# Designing a nanobody against a transposase zinc-binding domain-containing protein

The target was a bacterial transposase zinc-binding domain-containing protein, possibly a single domain of it.

Target sequence: MATTLEALKAARTDYFRAHWENEELIMEPHCACGEELDEDYYCGSCRRTCNCRFVLCEDARSLEVMQKFIHGNPDFRDFRADVLAGGVED

Starting nanobody, numbered sequentially rather than by an antibody scheme: QVQLQESGGGLVEAGGSLRLSCLGSGLTLLLKSVGWFRQAPGKEREFVASISIFTGRTNYADSVKGRFTISRDNAKNTVYLQMSSLKPEDTAVYYCAGLTYRMQPVWGQGTQVTVSS

Every structure and binding effect described here was predicted by computation, not measured.

## Contacts across the three CDR loops

Step 1 made L30W + T55R + Q104K, and the binder was predicted to grip the target more loosely than the current lead, the starting design. In CDR1, Leu30 had packed against the target's Phe16 and Tyr41. In CDR2, Thr55 had rested on the target's Trp20, while Gln104 in CDR3 only grazed its Glu39. The variant had no reliable bound structure, so crowding by the larger side chains was only a possible explanation.

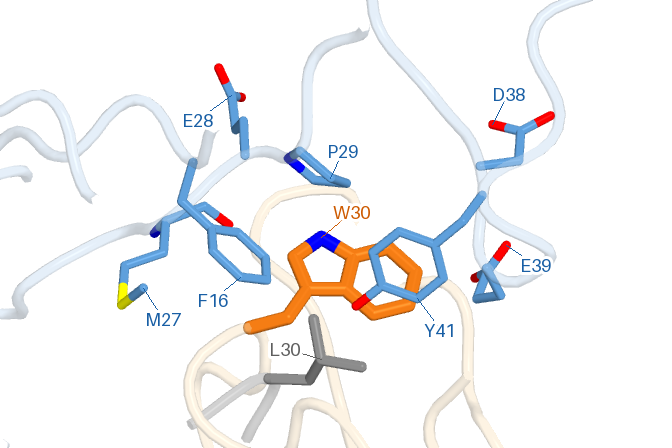
L30W is shown near the target's Phe16, Pro29 and Tyr41, with the old side chain gray, the new one orange and target residues blue. Dashes in these pictures mark polar contacts in a single prediction; only those that persist from model to model count as bonds in the text.

In step 2, the binder with L30I + S52E + F54M underperformed the current lead in the prediction. Ser52 in CDR2 had hydrogen-bonded to the target's Glu24, and Phe54 had lain against its Leu25, Met27, Met66 and Phe69. No dependable pose emerged. A glutamate beside Glu24 could have been repelled, and methionine lacked the flat face of a ring, but no single swap could be blamed.

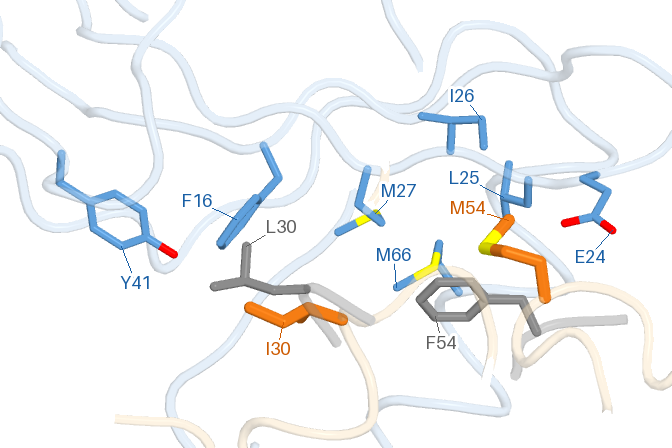
F54M and L30I are laid onto the earlier design's pose, near the target's Phe16, Leu25, Met27 and Met66.

The predicted effect of step 3, S52N + Y101W + R102L, was weaker binding. Besides altering the Ser52 contact, it changed two CDR3 residues. Tyr101 had packed on the target's Glu28 and Pro29 and hydrogen-bonded to the backbone of its Leu37, while Arg102 had formed salt bridges with its Glu36 and Asp38. The variant's placement was uncertain, but leucine could not have replaced that charge pairing.

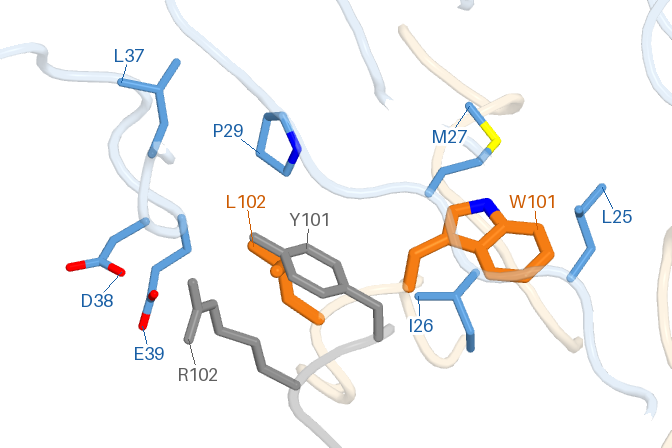
Y101W and R102L are shown near the target's Pro29, Leu37, Asp38 and Glu39.

Step 4 set L29R + I53L + R57K against the current lead, and the predicted advantage went to the lead. Leu29 in CDR1 had nestled among the target's Phe69, Phe76 and Phe79. In CDR2, Ile53 had also touched Phe69, and Arg57 had no lasting partner. The complex could not be modelled with confidence, though burying a charge among aromatic rings was a plausible cost. The starting design remained the lead.

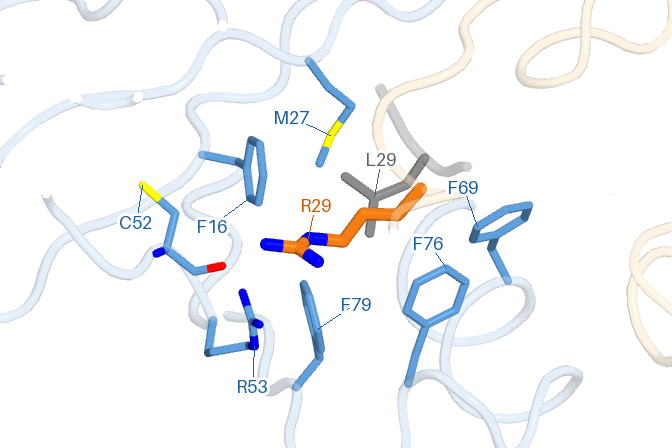
L29R is laid onto the earlier design's pose, near the target's Phe69, Phe76 and Phe79.

## The hydrophobic patch and its neighbors

Once L29I + Q104R was made in step 5, the binder was expected to hold the target more tightly than the current lead. Ile29 kept leucine's contacts with the target's Phe69, Phe76 and Phe79 and also reached its Met66. Arg104 found no stable partner. Elsewhere, the binder's Leu27 and Leu30 left the target's Tyr41, and its Thr100 lost a hydrogen bond to Glu39. Isoleucine branches closer to the backbone and may have fitted the patch better, although it was not tested alone. Both swaps were carried forward.

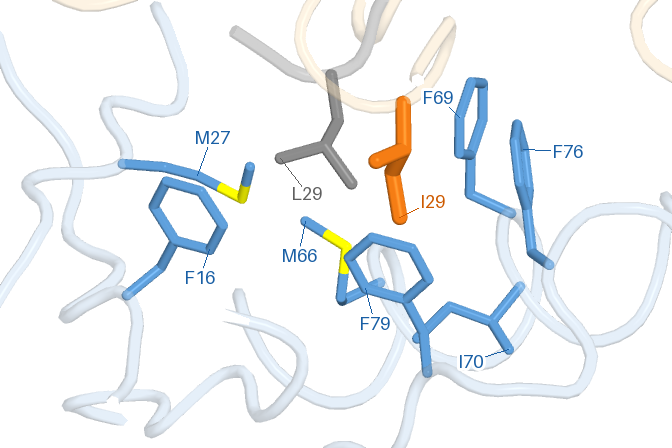
L29I is shown among the target's Met66, Phe69, Phe76 and Phe79.

The binder with S52N + R102T, in step 6, fell far short of the current lead in predicted binding. Ser52 had been hydrogen-bonded to the target's Glu24, and Arg102 paired with its Glu36. No trustworthy pose was found. Threonine was too short and uncharged to stand in for arginine, but the larger side chain at 52 could also have contributed.

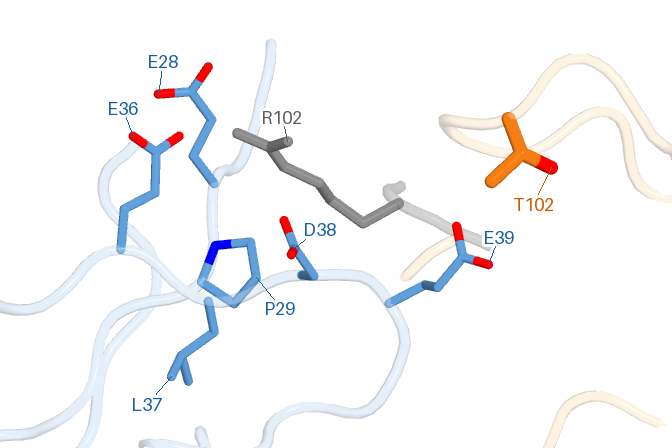
R102T is laid onto the earlier design's pose, near the target's Glu36, Asp38 and Glu39.

The computed effect of I53W, in step 7, was stronger binding. Like isoleucine, Trp53 packed on Phe69 in the target's helix, and its broad ring probably covered that residue better. The binder's Leu27 regained the target's Tyr41 and its Ile29 reached Phe16, while its Tyr101 lost touch with Met27. Because this swap came alone, the predicted gain belonged to it, and it joined the lead.

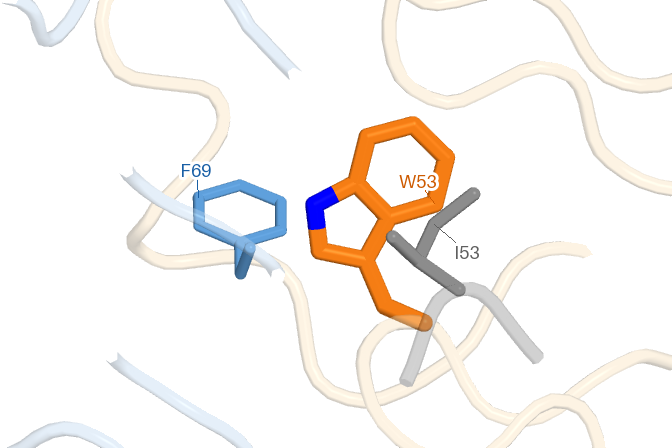
I53W is shown beside the target's Phe69.

Step 8 compared I29L + S52K with the current lead, and the computed advantage lay with the lead. Ile29 had contacted the target's Phe16, Met27, Met66, Phe76 and Phe79, and leucine gave up Phe16 and Met66. Lys52 replaced serine's hydrogen bond to the target's Glu24 with packing and a salt bridge. The binder's Lys32 also paired with Glu24, while its Arg57 lost that partner. The new charge pairs apparently did not offset poorer packing at 29, crowding at 52, or both.

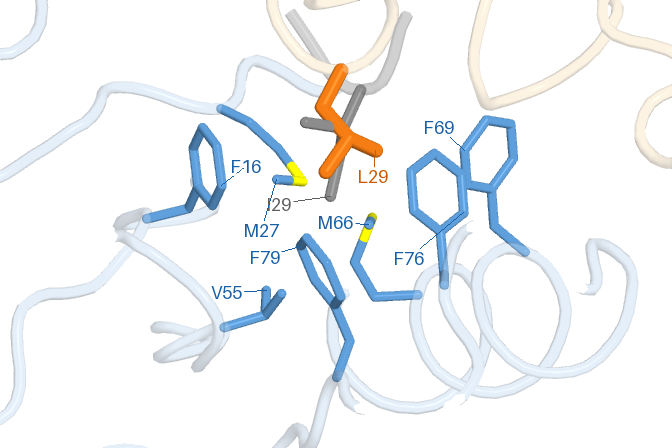
I29L is shown near the target's Phe16, Met27, Met66, Phe76 and Phe79.

With T28N + F54Y made in step 9, the binder was predicted to grip far more loosely than the current lead. Thr28 in CDR1 had only brushed the target's Phe76, whereas Phe54 had packed on its Leu25, Met27, Met66 and Phe69. Both replacements offered new polar groups to hydrophobic surroundings. Without a credible pose, this step could not show which one mattered.

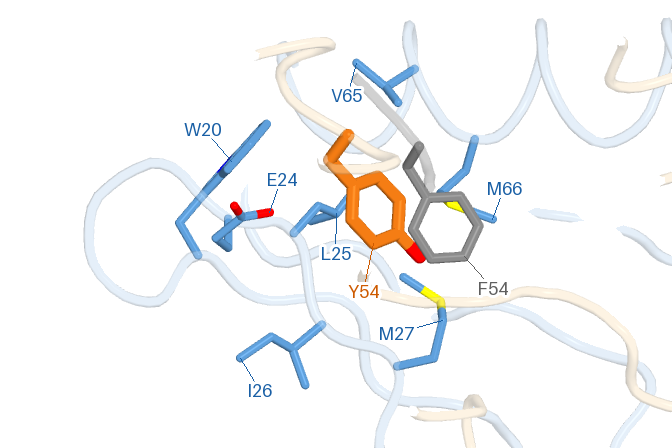
F54Y is laid onto the earlier design's pose, near the target's Leu25, Met27, Val65 and Met66.

## CDR2 beside the target's Glu23 and Glu24

In step 10, the binder with S52M underperformed the current lead in modelled binding. Methionine packed against the target's Glu24 but could not make serine's hydrogen bond. The binder's Tyr101 also traded the target's Ile26 for Met27. This isolated swap suggested that position 52 suited a small hydroxyl side chain, consistent with the earlier variants carrying glutamate, asparagine or lysine there.

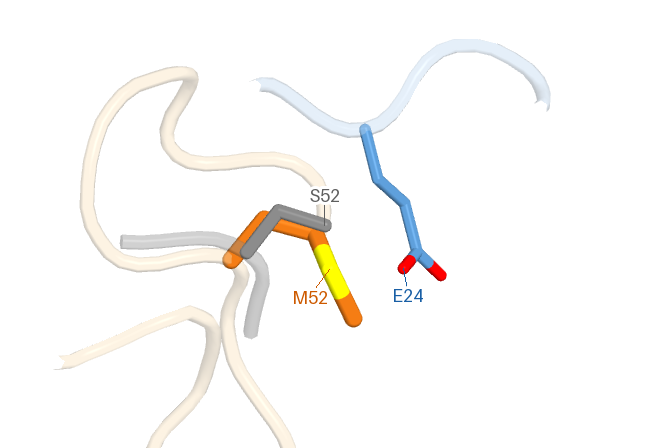
S52M is shown beside the target's Glu24.

The predicted effect of R57I, in step 11, was stronger binding. Arg57 had formed a salt bridge with the target's Glu24, whereas Ile57 made no persistent contact. The contacts did not explain the gain, but the result showed that a modelled salt bridge was not always worth keeping. Ile57 entered the lead.

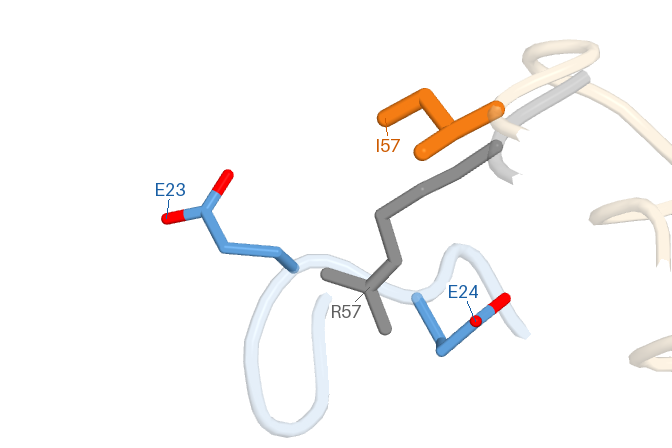
R57I is shown near the target's Glu23 and Glu24.

## The rim around the target's Phe76

Step 12 weighed T28V + F54Y against the current lead, and the predicted advantage went to the variant. Valine, shaped like threonine but with a methyl in place of the hydroxyl, turned a glancing touch on the target's Phe76 into real packing. Tyr54 kept phenylalanine's contacts with the target's Leu25, Met27, Met66 and Phe69. In CDR3, Arg104 gained a salt bridge to the target's Asp38, while Arg102 lost a hydrogen bond to the backbone of its Leu37. Both swaps were kept. Tyrosine was evidently acceptable at 54, which cast suspicion on Asn28 in step 9, although the two backgrounds also differed at 57.

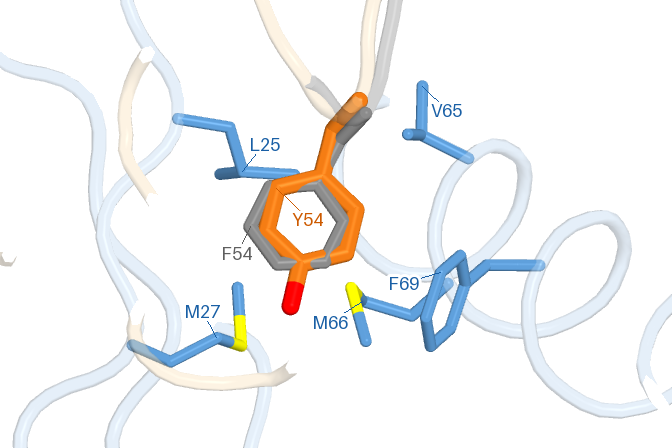
F54Y is shown among the target's Leu25, Met27, Val65, Met66 and Phe69.

Once L27Y + V28A + S33Y was made in CDR1 in step 13, the modelled grip was far looser than the current lead's. Tyr27 packed on the target's Tyr41 as leucine had, but Ala28 no longer held its Phe76. Tyr33 pressed against the target's Glu24, which serine had hardly reached, and framework residue Asn74 lost its hydrogen bond to the backbone of the target's Phe69. Lost packing at 28 and added bulk at 33 were both plausible causes.

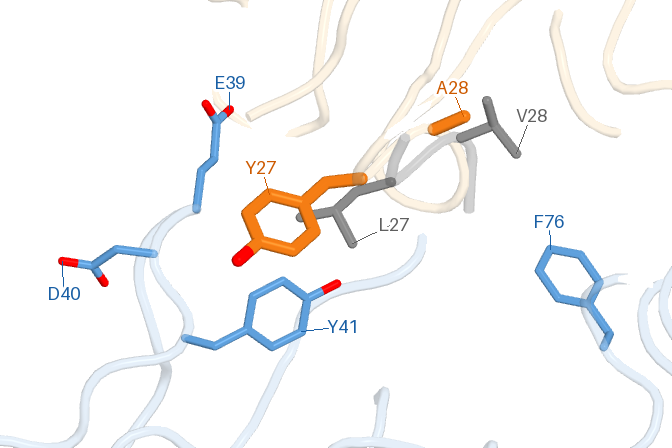
L27Y and V28A are shown near the target's Tyr41 and Phe76.

## CDR3 and the acidic surface

In step 14, the binder with G56D + L99R + M103D was computed to outbind the current lead. None of these positions, 56 in CDR2 and the others in CDR3, held a steady target contact before or after. The binder's Tyr101 gained packing on the target's Glu39. Meanwhile Ser52 lost its bond to the target's Glu24, and Trp53 and Asn74 lost their packing and backbone hydrogen bond, respectively, with its Phe69. These changes did not account for the gain, which may have arisen from loop shape or longer-range electrostatics. All three swaps were carried forward.

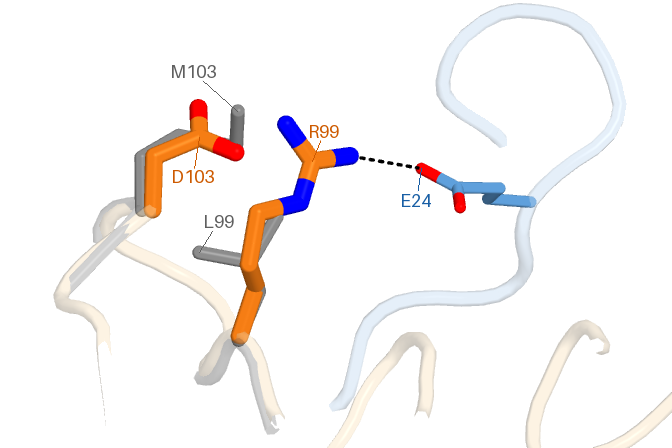
L99R and M103D are shown with the target's Glu24.

The modelled effect of Y54D + R99A, in step 15, was much weaker binding. Tyr54 had lain against the target's Leu25, Met27, Val65, Met66 and Phe69, while Arg99 had no regular partner. The variant could not be placed reliably. Putting a short, charged aspartate into that hydrophobic site was the more obvious liability, though losing arginine's charge may also have mattered.

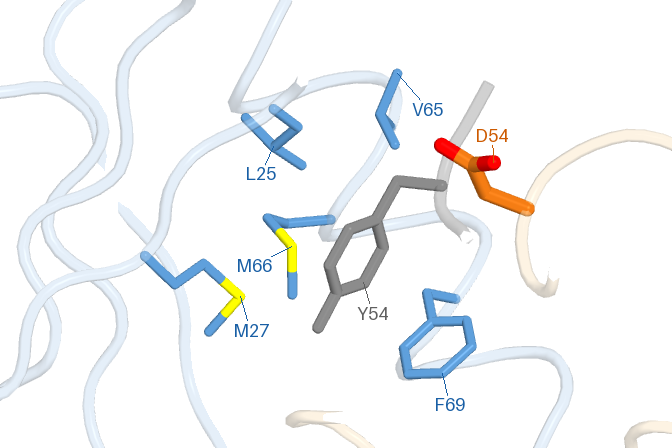
Y54D is shown near the target's Leu25, Met27, Val65, Met66 and Phe69.

Step 16 matched L30I + I57T + T100S against the current lead, and the variant had the predicted advantage. Ile30 kept the target's Phe16 but dropped leucine's contacts with Pro29 and Glu39. Thr57 packed on the target's Glu23, as Ile57 by then did, and Ser100 gave up threonine's packing and hydrogen bond with its Glu39. Elsewhere, Ile29 traded the target's Phe16 for Met66 and Phe69, and Ser33 gained a hydrogen bond to its Glu24. Tyr54 lost the target's Met27, and Tyr101 lost its Glu39. The gain may have come from a resettling of the loops. All three swaps were kept, including L30I, which had fared differently with other partners in step 2.

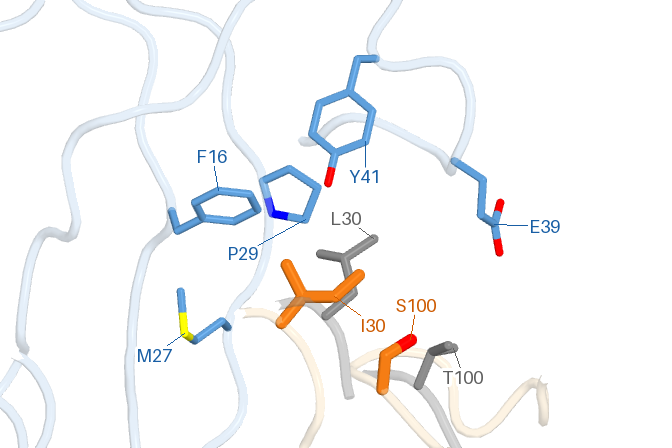
L30I and T100S are shown near the target's Phe16, Pro29 and Glu39.

## The whole interface

The design from step 16 was the best overall, with a confidently modelled interface and far stronger predicted binding than the start.

Final sequence: QVQLQESGGGLVEAGGSLRLSCLGSGLVIILKSVGWFRQAPGKEREFVASISWYTDTTNYADSVKGRFTISRDNAKNTVYLQMSSLKPEDTAVYYCAGRSYRDRPVWGQGTQVTVSS

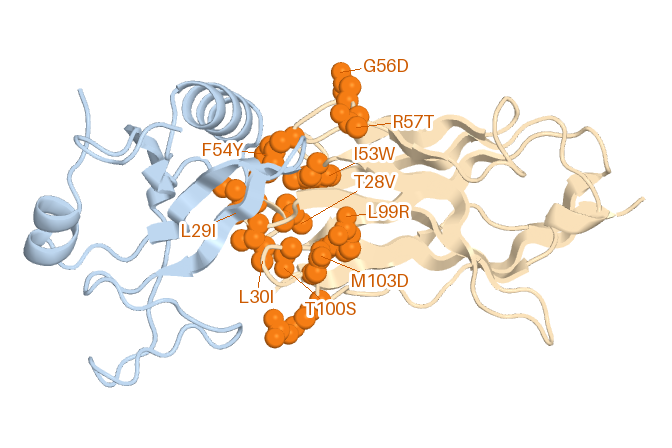
The whole final complex is shown with the target pale blue, the binder pale orange and the side chains that differ from the start as orange spheres.

The predictions favored hydrophobic cover for the target's nonpolar patch. The binder's Ile29 sat among Met27, Met66, Phe69, Phe76 and Phe79, flanked by Val28 on Phe76 and Ile30 on Phe16. Aromatic rings suited binder positions 53 and 54, with tryptophan on Phe69 and tyrosine against Leu25, Val65, Met66 and Phe69.

Around that patch, the predictions favored small hydroxyl side chains and selected positive charges. The binder's Ser52 and Thr55 hydrogen-bonded to the backbone of the target's Glu23, and Ser33 bonded to Glu24. Its Arg99, Arg102 and Arg104 paired with the target's Glu24, Asp38 and Glu39, respectively. Its Tyr101 covered Met27, Glu28 and Pro29, while framework residues Asn74 and Asn77 held the target's loop around Asn73. Many of these preferences rested on combined swaps or on contacts alone.

The models disfavored variants with a charge at binder position 29 or 54, a side chain larger than serine at 52, asparagine or alanine at 28, or no arginine at 102. Not every salt bridge to this acidic target helped: predicted binding improved when Arg57 was replaced.